# An antibody Fv against the helices of an ABM domain

A helical glutamate stood at the centre of this site on an ABM domain-containing protein from Actinomycetota, where both chains of an antibody Fv met it. All the complexes described here were predicted, and each mutation's effect on binding was judged from computed scores of the interface, with nothing measured.

Target sequence: MYARVSTIQGPTDRMDEGIDTMRENILPAVKQIDGFKGVLNLIDRQTGKGLVVTLWETEEALKTSEEQANQLRRQAAESIGATSEPTVERYEVAMYEVEAPITV

Starting Fv: VH: DVKLQESGGGSVKLGGSLKLSCVVSGFSFDYTQMSWVRQTPEKRLELVAVINEIVNKIYYPDNVKGRFTISRDNAENTLYLQMSSLKSEDTALYYCARGKPGLTRLVYWGQGTSVTVSS VL: DIQLTQSPASLAVSLGQRATISCRASQSLYKDGKDLLHWYQHKPGQPPKLLIKYASRLESGVPARFSGSGSGTDFTLNIHPVEEEDTATYYCQHYDFLYATFGGGTKLEIK

Folding the sequences together gives this model.
Amino acid sequence: MYARVSTIQGPTDRMDEGIDTMRENILPAVKQIDGFKGVLNLIDRQTGKGLVVTLWETEEALKTSEEQANQLRRQAAESIGATSEPTVERYEVAMYEVEAPITV
Amino acid sequence: DVKLQESGGGSVKLGGSLKLSCVVSGFSFDYTQMSWVRQTPEKRLELVAVINEIVNKIYYPDNVKGRFTISRDNAENTLYLQMSSLKSEDTALYYCARGKPGLTRLVYWGQGTSVTVSS
Amino acid sequence: DIQLTQSPASLAVSLGQRATISCRASQSLYKDGKDLLHWYQHKPGQPPKLLIKYASRLESGVPARFSGSGSGTDFTLNIHPVEEEDTATYYCQHYDFLYATFGGGTKLEIK
Repeated sequence: MYARVSTIQGPTDRMDEGIDTMRENILPAVKQIDGFKGVLNLIDRQTGKGLVVTLWETEEALKTSEEQANQLRRQAAESIGATSEPTVERYEVAMYEVEAPITV
Repeated sequence: DVKLQESGGGSVKLGGSLKLSCVVSGFSFDYTQMSWVRQTPEKRLELVAVINEIVNKIYYPDNVKGRFTISRDNAENTLYLQMSSLKSEDTALYYCARGKPGLTRLVYWGQGTSVTVSS
Repeated sequence: DIQLTQSPASLAVSLGQRATISCRASQSLYKDGKDLLHWYQHKPGQPPKLLIKYASRLESGVPARFSGSGSGTDFTLNIHPVEEEDTATYYCQHYDFLYATFGGGTKLEIK
């Protein structure tokens, strides 16, 4: 399993627009892409920093999803008025463990 | 400022064809999800087509599927709706619409273009 | 398929009073932490205007006399106090990525 980690820095007063973008567009869009296994969106409301971690079944799925991910990231950055270029990192997932899902 | 302008409406006979256009300005048009929504004479609003190029998906409800084709020209910032095999129930005011950047819920709408299907 | 039933079909309200419009869904609209239910105002000769998003959140630039409530299958739009400019048809909408369904509309008139 492989991960793409996107870091987006934006104004603290537009974090809710970023969450709306995740709900309305990014999450339903990435679910359509073959090999998608999950997403985790982390935010720091004090700094305006956000991380989006997407999980992929194979390294090939991570690679073939790259262009769609780039378009979604551009839209997310635009929606919140990102203050710097988003960064993107790619990892092999060494361990994956979650308890039963909770409502957030 | 986002602006949408529909055109191409008019009167057409049953079974006829018509192509609607929507010119969009004031934002990046590429890969933006775009929709056609119509208002019937009974004042009902109905989604008729959606295109999302990021995931290469197009959606039509059953009552227009196979008769309507949504398409776009990103170089001309123009959305199209090709309508064929028109029925009396297709008589409506046709809007193009979209969300704010990165959002899908409809915030920006055009003024609409009227389509009348008559026998 | 999700169906939205609005009531009443039409409503006449005195200036300054409260208008209450209901929207009922055939199944829960709650998904991924939010109710995917929105409210639109449609005035003659103008395009539809988004008023309320996610059942209760006011869209930027919309007067605070508009409010939304409810969750799951039952939702309400409130207008208080009603002003002359509020004469319009109001629609609830369910929107889930590529899929949208509108309620049948409620015509509000000021008497």

Numbering runs sequentially along each chain and follows no antibody scheme. Binder residues are marked VH or VL, and unmarked residues belong to the target.

The glutamate was Glu24. In the starting model, VH Arg105 formed salt bridges with it and with Asp20, VH Thr104 and VL Tyr54 hydrogen-bonded to it, and VH Leu103 lay against it. CDR-H1 and CDR-H2 reached another helical stretch around Gln71. Each step was made on, and compared with, the best design so far, called the baseline.

## The VL aromatics at Glu24 and Pro28

The first step combined VH Pro101 to Gly with VL Tyr54 to Lys, and it scored far below the starting design. The proline had rested against Glu78, while the tyrosine had covered Asp20, Arg23 and Glu24 and hydrogen-bonded to the last of these. The variant could not be placed reliably on the target. Glycine may have loosened CDR-H3, and lysine, although complementary to the acids, offered no ring and may have been repelled by Arg23. The two effects could not be separated.

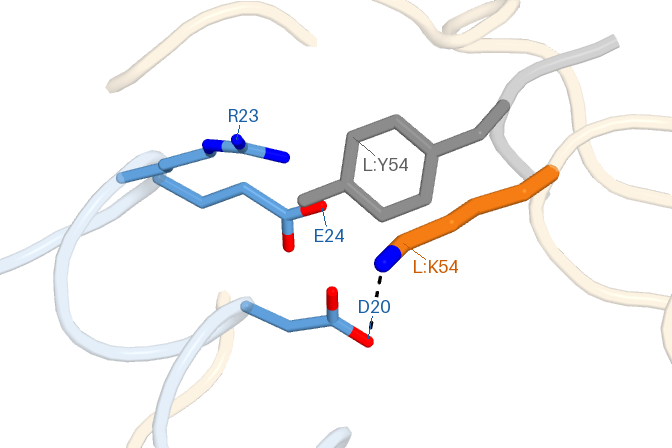
VL Tyr54 to Lys, with the old side chain in gray, the new one in orange, and target Asp20, Arg23 and Glu24 in blue. Here and below, any dashes link polar atoms that lie close in one sampled model; the text goes by what most predictions agree on, which may be fewer bonds.

VL Phe97 to Tyr was far inferior to the baseline by the score. The phenyl ring had sat on Pro28 and Ala29, a small nonpolar patch in a largely polar site, and with tyrosine the prediction gave no dependable binding mode. The only addition was a hydroxyl, so it probably lacked either room or a hydrogen-bond partner there.

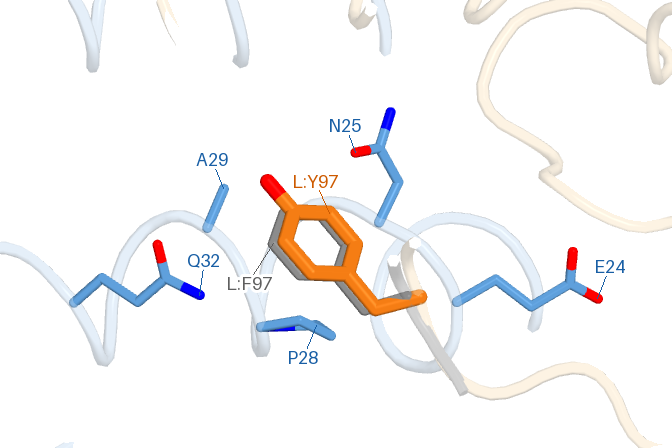
VL Phe97 to Tyr beside target Glu24, Asn25, Pro28, Ala29 and Gln32.

## CDR-H2 at Gln32 and CDR-H1 at Gln75

Next came VH Lys57 to His, which scored below the baseline. The lysine had leaned on Gln32, but the histidine complex was too uncertain for its contacts to be read. A shorter, stiffer and mostly neutral side chain may have been a poor substitute, though the model could not show why.

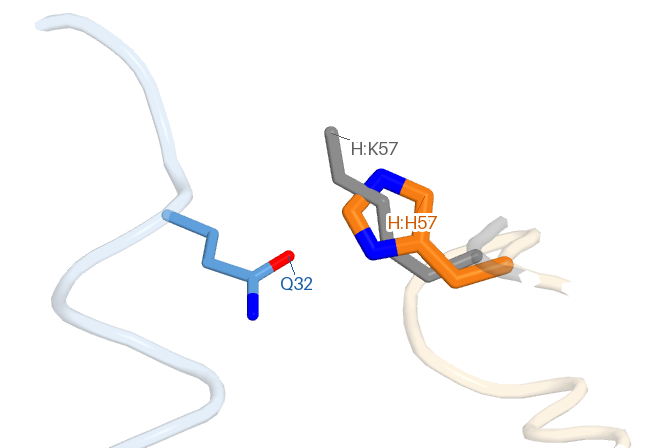
VH Lys57 to His near target Gln32.

With VH Thr32 to Leu, the design scored above the baseline and replaced it. Both side chains only grazed Gln75, so direct contact did not explain the gain. Elsewhere, VH Thr104 gained packing and a new hydrogen bond with Glu24, while giving up its bond to that residue's backbone and its contact with Asn25. VL Asp32 gained a backbone hydrogen bond to Arg23, and VH Lys57 left Gln32. Leucine may have acted indirectly, by changing how the loops settled against one another.

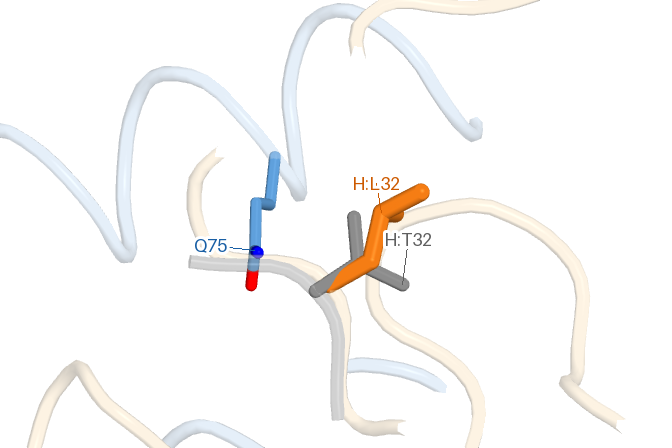
VH Thr32 to Leu near target Gln75.

## The CDR-H3 tip at Thr21 and Glu24

Pairing VH Gly102 to Ser with VH Leu103 to Lys put the score far below the new baseline. The glycine had skimmed Thr21, Asn25 and Gln75, and the leucine had nestled against Asp20, Thr21 and Glu24. No convincing arrangement of the complex emerged afterwards. The nearby acids might seem to invite a lysine, but the leucine was probably using the nonpolar parts of those residues. Serine could also have crowded the turn, so neither mutation could be blamed alone.

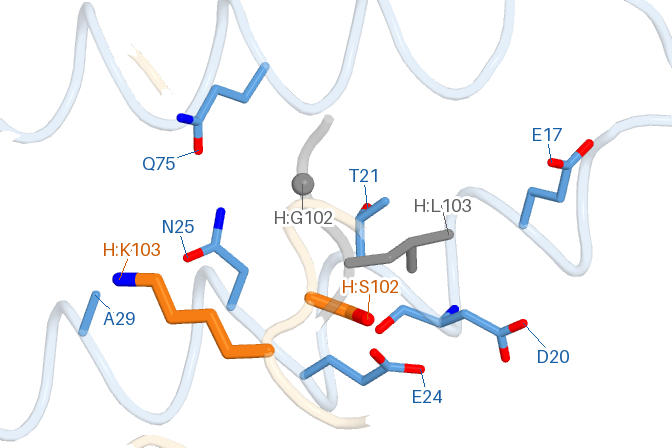
VH Leu103 to Lys and VH Gly102 to Ser, laid onto the earlier design's pose, with target residues including Asp20, Thr21, Glu24, Asn25 and Gln75.

VH Leu103 to Gly, made alone, scored far below the baseline. The packing across Asp20, Thr21 and Glu24 dwindled to a faint touch on Glu24. VL Tyr54 also lost its hydrogen bond to Glu24, VH Pro101 lost a backbone bond to Ser79, and VH Ile54 exchanged Gln68 for Gln75. New hydrogen bonds from the VH Gly102 backbone to Asn25 and from VH Thr104 to the Glu24 backbone did not compensate. The leucine's bulk seemed both to cover the helix and to keep its neighbours in register.

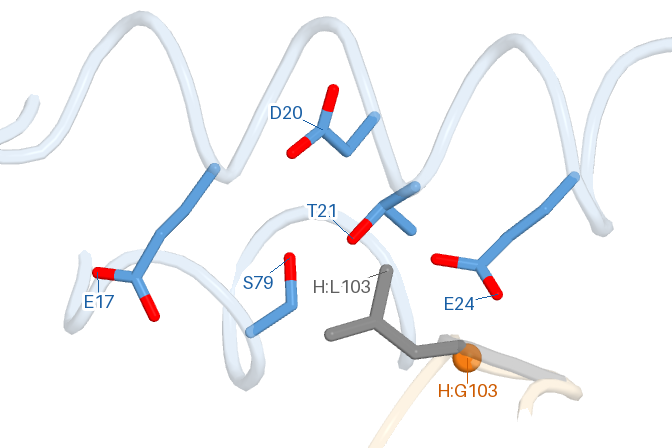
VH Leu103 to Gly with target Glu17, Asp20, Thr21, Glu24 and Ser79.

## CDR-H1 at Gln71 and the VL loops at Arg23

The step from VH Tyr31 to Gly left the score about level, and the baseline kept its tyrosine. The side chain's packing and hydrogen bond with Gln71 disappeared, while the backbone hydrogen bond to Gln75 survived. The ring apparently contributed less than its contacts suggested.

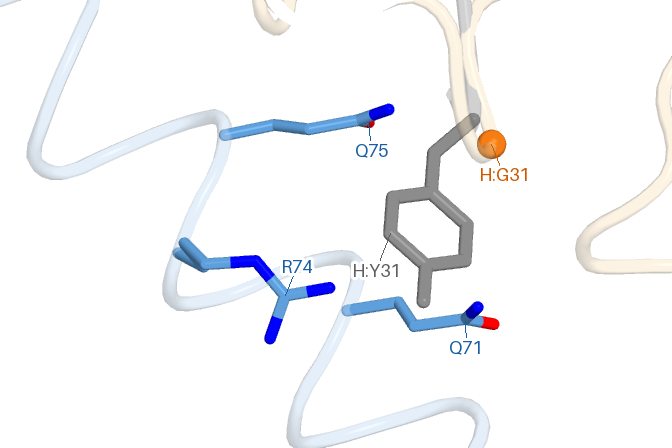
VH Tyr31 to Gly beside target Gln71, Arg74 and Gln75.

VL Asp32 to Tyr was superior by the score and was carried forward. Aspartate had offered only a backbone hydrogen bond to Arg23. Tyrosine kept that bond, packed against Arg23 and Leu27, and hydrogen-bonded to Lys31, although VH Thr104 lost a hydrogen bond to Glu24. An aromatic ring suits both a leucine and the long side chain of an arginine, so the added coverage was a plausible source of the gain.

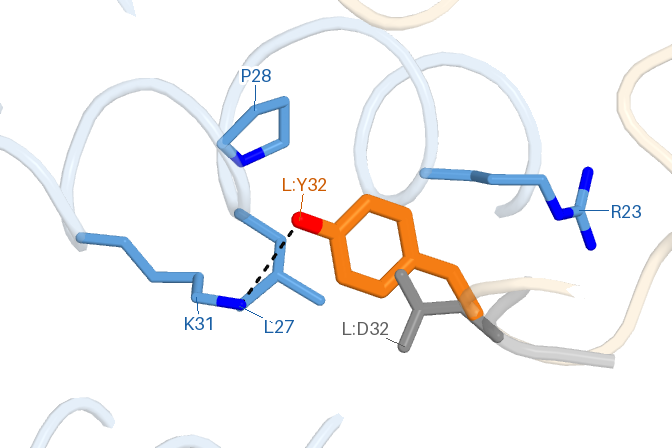
VL Asp32 to Tyr with target Arg23, Leu27, Pro28 and Lys31.

VH Tyr31 to Leu together with VL Tyr54 to Met scored far below this baseline. The leucine kept the backbone bond to Gln75 and packed against Arg74 and Gln75 in place of Gln71. Methionine still touched Arg23 and Glu24, but lost the Asp20 contact and the hydrogen bond to Glu24. Other contacts rearranged: VH Lys100 gained a salt bridge to Glu17, for example, while VH Ile54 left Gln68 and VL Tyr32 lost its bond to Lys31. Both variants lacking VL Tyr54 had now fared badly, which suggested that its ring and hydroxyl mattered, but each carried a second mutation.

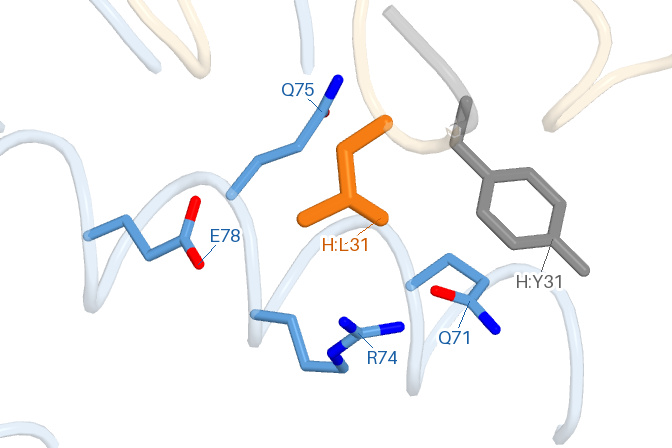
VH Tyr31 to Leu beside target Gln71, Arg74, Gln75 and Glu78.

A step combining VL Tyr32 to Glu and VL Tyr54 to Arg proved far inferior by the score. Both rings had lain against Arg23, with one also reaching Leu27 and Lys31 and the other Asp20 and Glu24. Without them, the Fv found no trustworthy position. Each new charge had potential partners nearby, but flexible charged side chains were probably poor replacements for the aromatic packing. Their separate shares remained unknown.

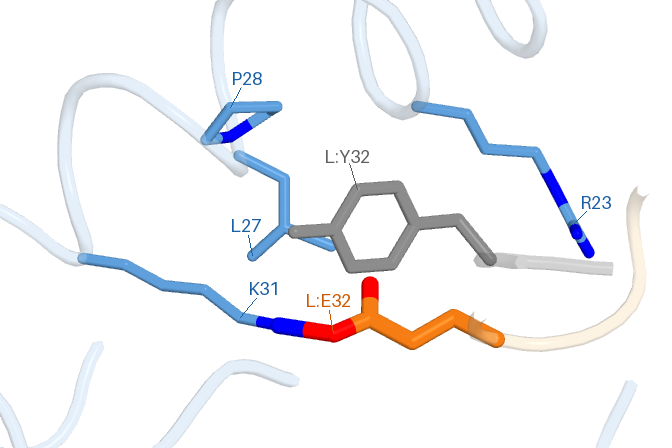
VL Tyr32 to Glu with target Arg23, Leu27, Pro28 and Lys31.

## The VH loops along the Gln75 helix

VH Gly102 to Tyr scored far below the baseline. Where glycine had made only glancing contacts, tyrosine packed against Gln75, Glu78 and Ser79, hydrogen-bonded to Glu78, and made a backbone bond to Asn25, which VH Thr104 now touched too. However, VH Tyr31 lost its hold on Gln71 and Gln75, and VH Ile54 lost its packing against Gln68. The ring appeared to win its own contacts by displacing the neighbouring loops, suggesting that this position needed to stay small.

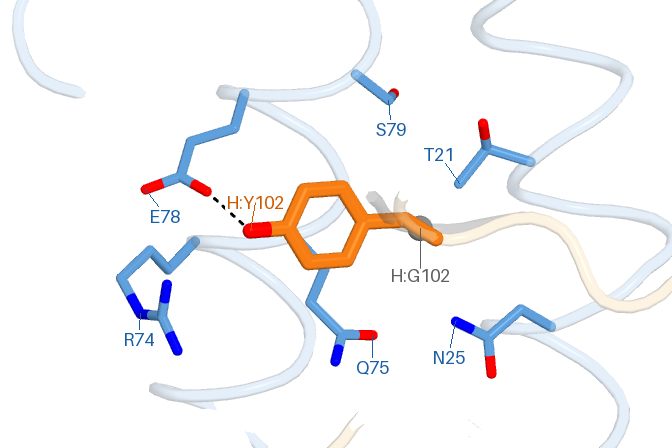
VH Gly102 to Tyr among target Thr21, Asn25, Arg74, Gln75, Glu78 and Ser79.

Changing VH Tyr31 to Asn gave a design far inferior by the score. Asparagine only brushed Gln75 and Glu78, keeping neither the Gln71 packing nor the backbone bond to Gln75. The packing of VH Ile54 against Gln68 also went, as did the bonds from VH Pro101 to Ser79 and from VL Tyr32 to Lys31. Since glycine had been tolerated, loss of the ring was an unlikely cause. Asparagine may instead have favored a loop geometry that drew the backbone away from Gln75.

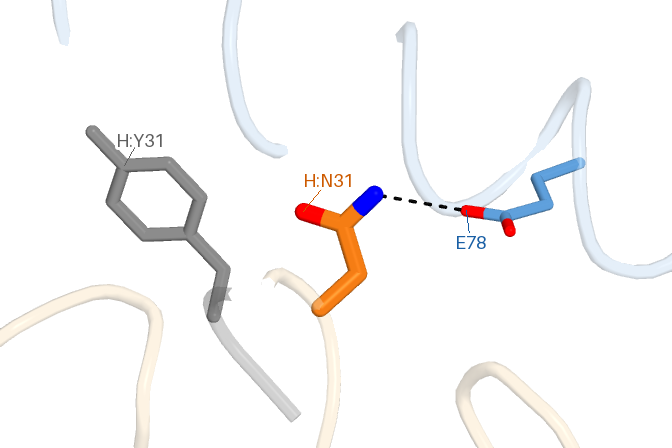
VH Tyr31 to Asn near target Glu78, with the old binder laid onto the new pose.

## CDR-L1 around Arg23

VL Leu29 to Val and VL Lys34 to Ala together scored above the baseline, and both were kept. Neither residue at VL position 29 made a persistent target contact, while alanine at VL position 34 packed against Arg23 as lysine had. Removing a positive charge beside the arginine may have helped, or valine may have adjusted the loop from within. The contacts did not decide between these explanations.

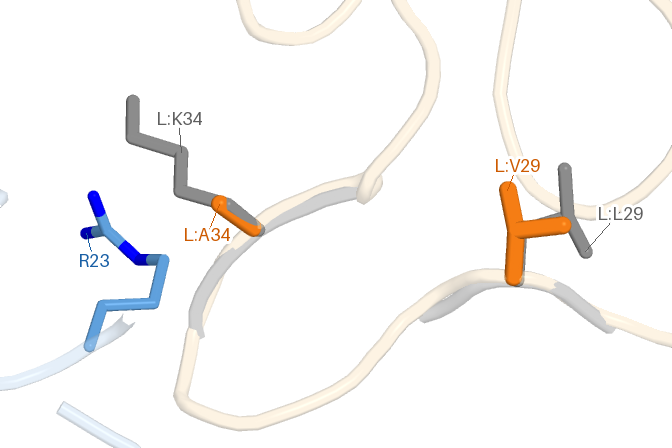
VL Lys34 to Ala and VL Leu29 to Val, shown with target Arg23.

VL Tyr30 to Phe scored about the same as the baseline and was not adopted. Tyrosine had just reached Thr103 in a target loop, and phenylalanine made no lasting contact. The hydroxyl seemed dispensable at this edge of the site.

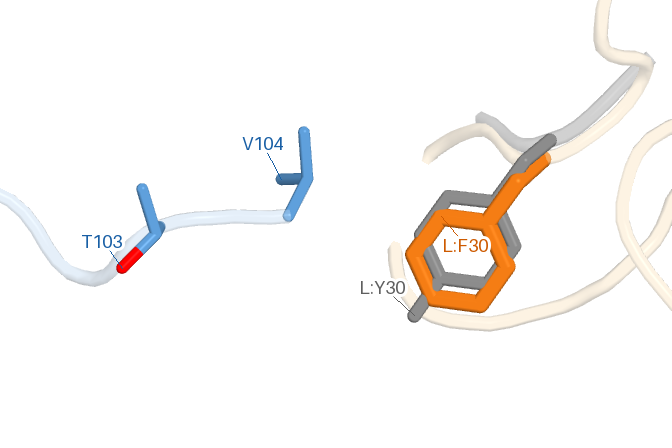
VL Tyr30 to Phe near target Thr103 and Val104.

## CDR-H1 beside Gln75

VH Tyr31 to Gly was tried again on the updated baseline and scored roughly even with it, so tyrosine stayed. Once more the Gln71 packing vanished and the backbone bond to Gln75 held, supporting the idea that the main chain mattered more here than the ring.

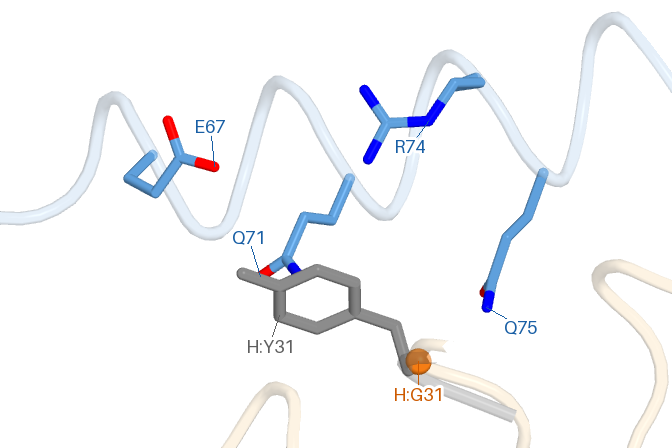
VH Tyr31 to Gly with target Glu67, Gln71, Arg74 and Gln75.

VH Leu32 to Thr, a return to the starting residue, scored far below the baseline. Leucine's light touch on Gln75 gave way to no stable contact, and the Fv shifted on the target. Packing was lost between VH Ile54 and Gln68, VH Val55 and Gln32, and VH Pro101 and Glu78. Such scattered losses strengthened the inference that leucine supported the arrangement of the VH loops.

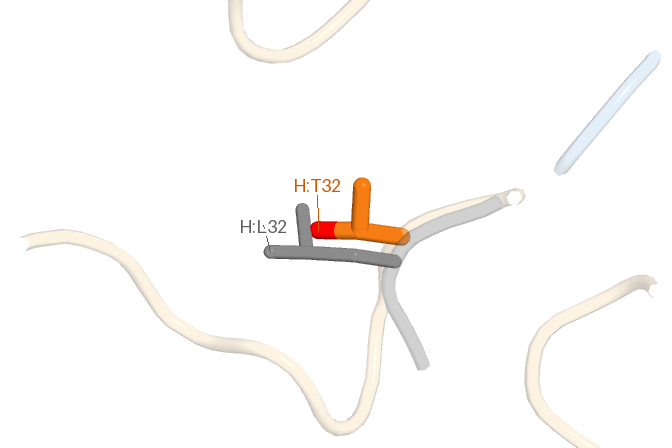
VH Leu32 to Thr, with the old binder laid onto the new pose and no target residue close enough to be drawn.

## The whole interface

The best design carried VH Thr32 to Leu, VL Leu29 to Val, VL Asp32 to Tyr and VL Lys34 to Ala. It scored far above the starting Fv, and its interface was predicted with confidence.

Final Fv: VH: DVKLQESGGGSVKLGGSLKLSCVVSGFSFDYLQMSWVRQTPEKRLELVAVINEIVNKIYYPDNVKGRFTISRDNAENTLYLQMSSLKSEDTALYYCARGKPGLTRLVYWGQGTSVTVSS VL: DIQLTQSPASLAVSLGQRATISCRASQSVYKYGADLLHWYQHKPGQPPKLLIKYASRLESGVPARFSGSGSGTDFTLNIHPVEEEDTATYYCQHYDFLYATFGGGTKLEIK

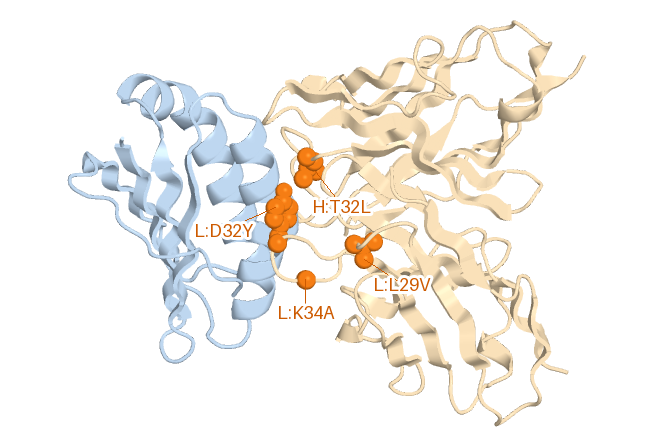
The whole final complex, with the target in pale blue, the binder in pale orange, and side chains that differ from the start as orange spheres.

The predictions favored a binder that surrounded Asp20, Arg23 and Glu24 with packing as well as charge. VH Arg105 paired with both acids and VL Arg57 with Asp20, although neither arginine was tested. Beside them, the models preferred a bulky nonpolar leucine at VH position 103 and a glycine at VH position 102. Tyrosine suited VL position 32, probably through its packing against Arg23 and Leu27, since the Lys31 bond was absent from the final model. Tyrosine at VL position 54, valine at VL position 29 and alanine at VL position 34 were favored only on the evidence of paired mutations.

Farther out, the predictions favored phenylalanine at VL position 97 over Pro28 and Ala29, lysine over histidine at VH position 57, and leucine at VH position 32 despite its slight contact. VH position 31 accepted tyrosine or glycine, both of which kept the backbone bond to Gln75. The untested VH Ile54 and VH Val55 supplied nonpolar packing around Leu72 and Ala29, respectively. For predicted binding, the changes to avoid were a hydroxyl on VL Phe97, a large ring at VH position 102, removal of the VH Leu103 side chain, asparagine at VH position 31 and threonine at VH position 32. Every pair that put a charge in place of a central tyrosine or leucine was also strongly disfavored, even on so charged a surface.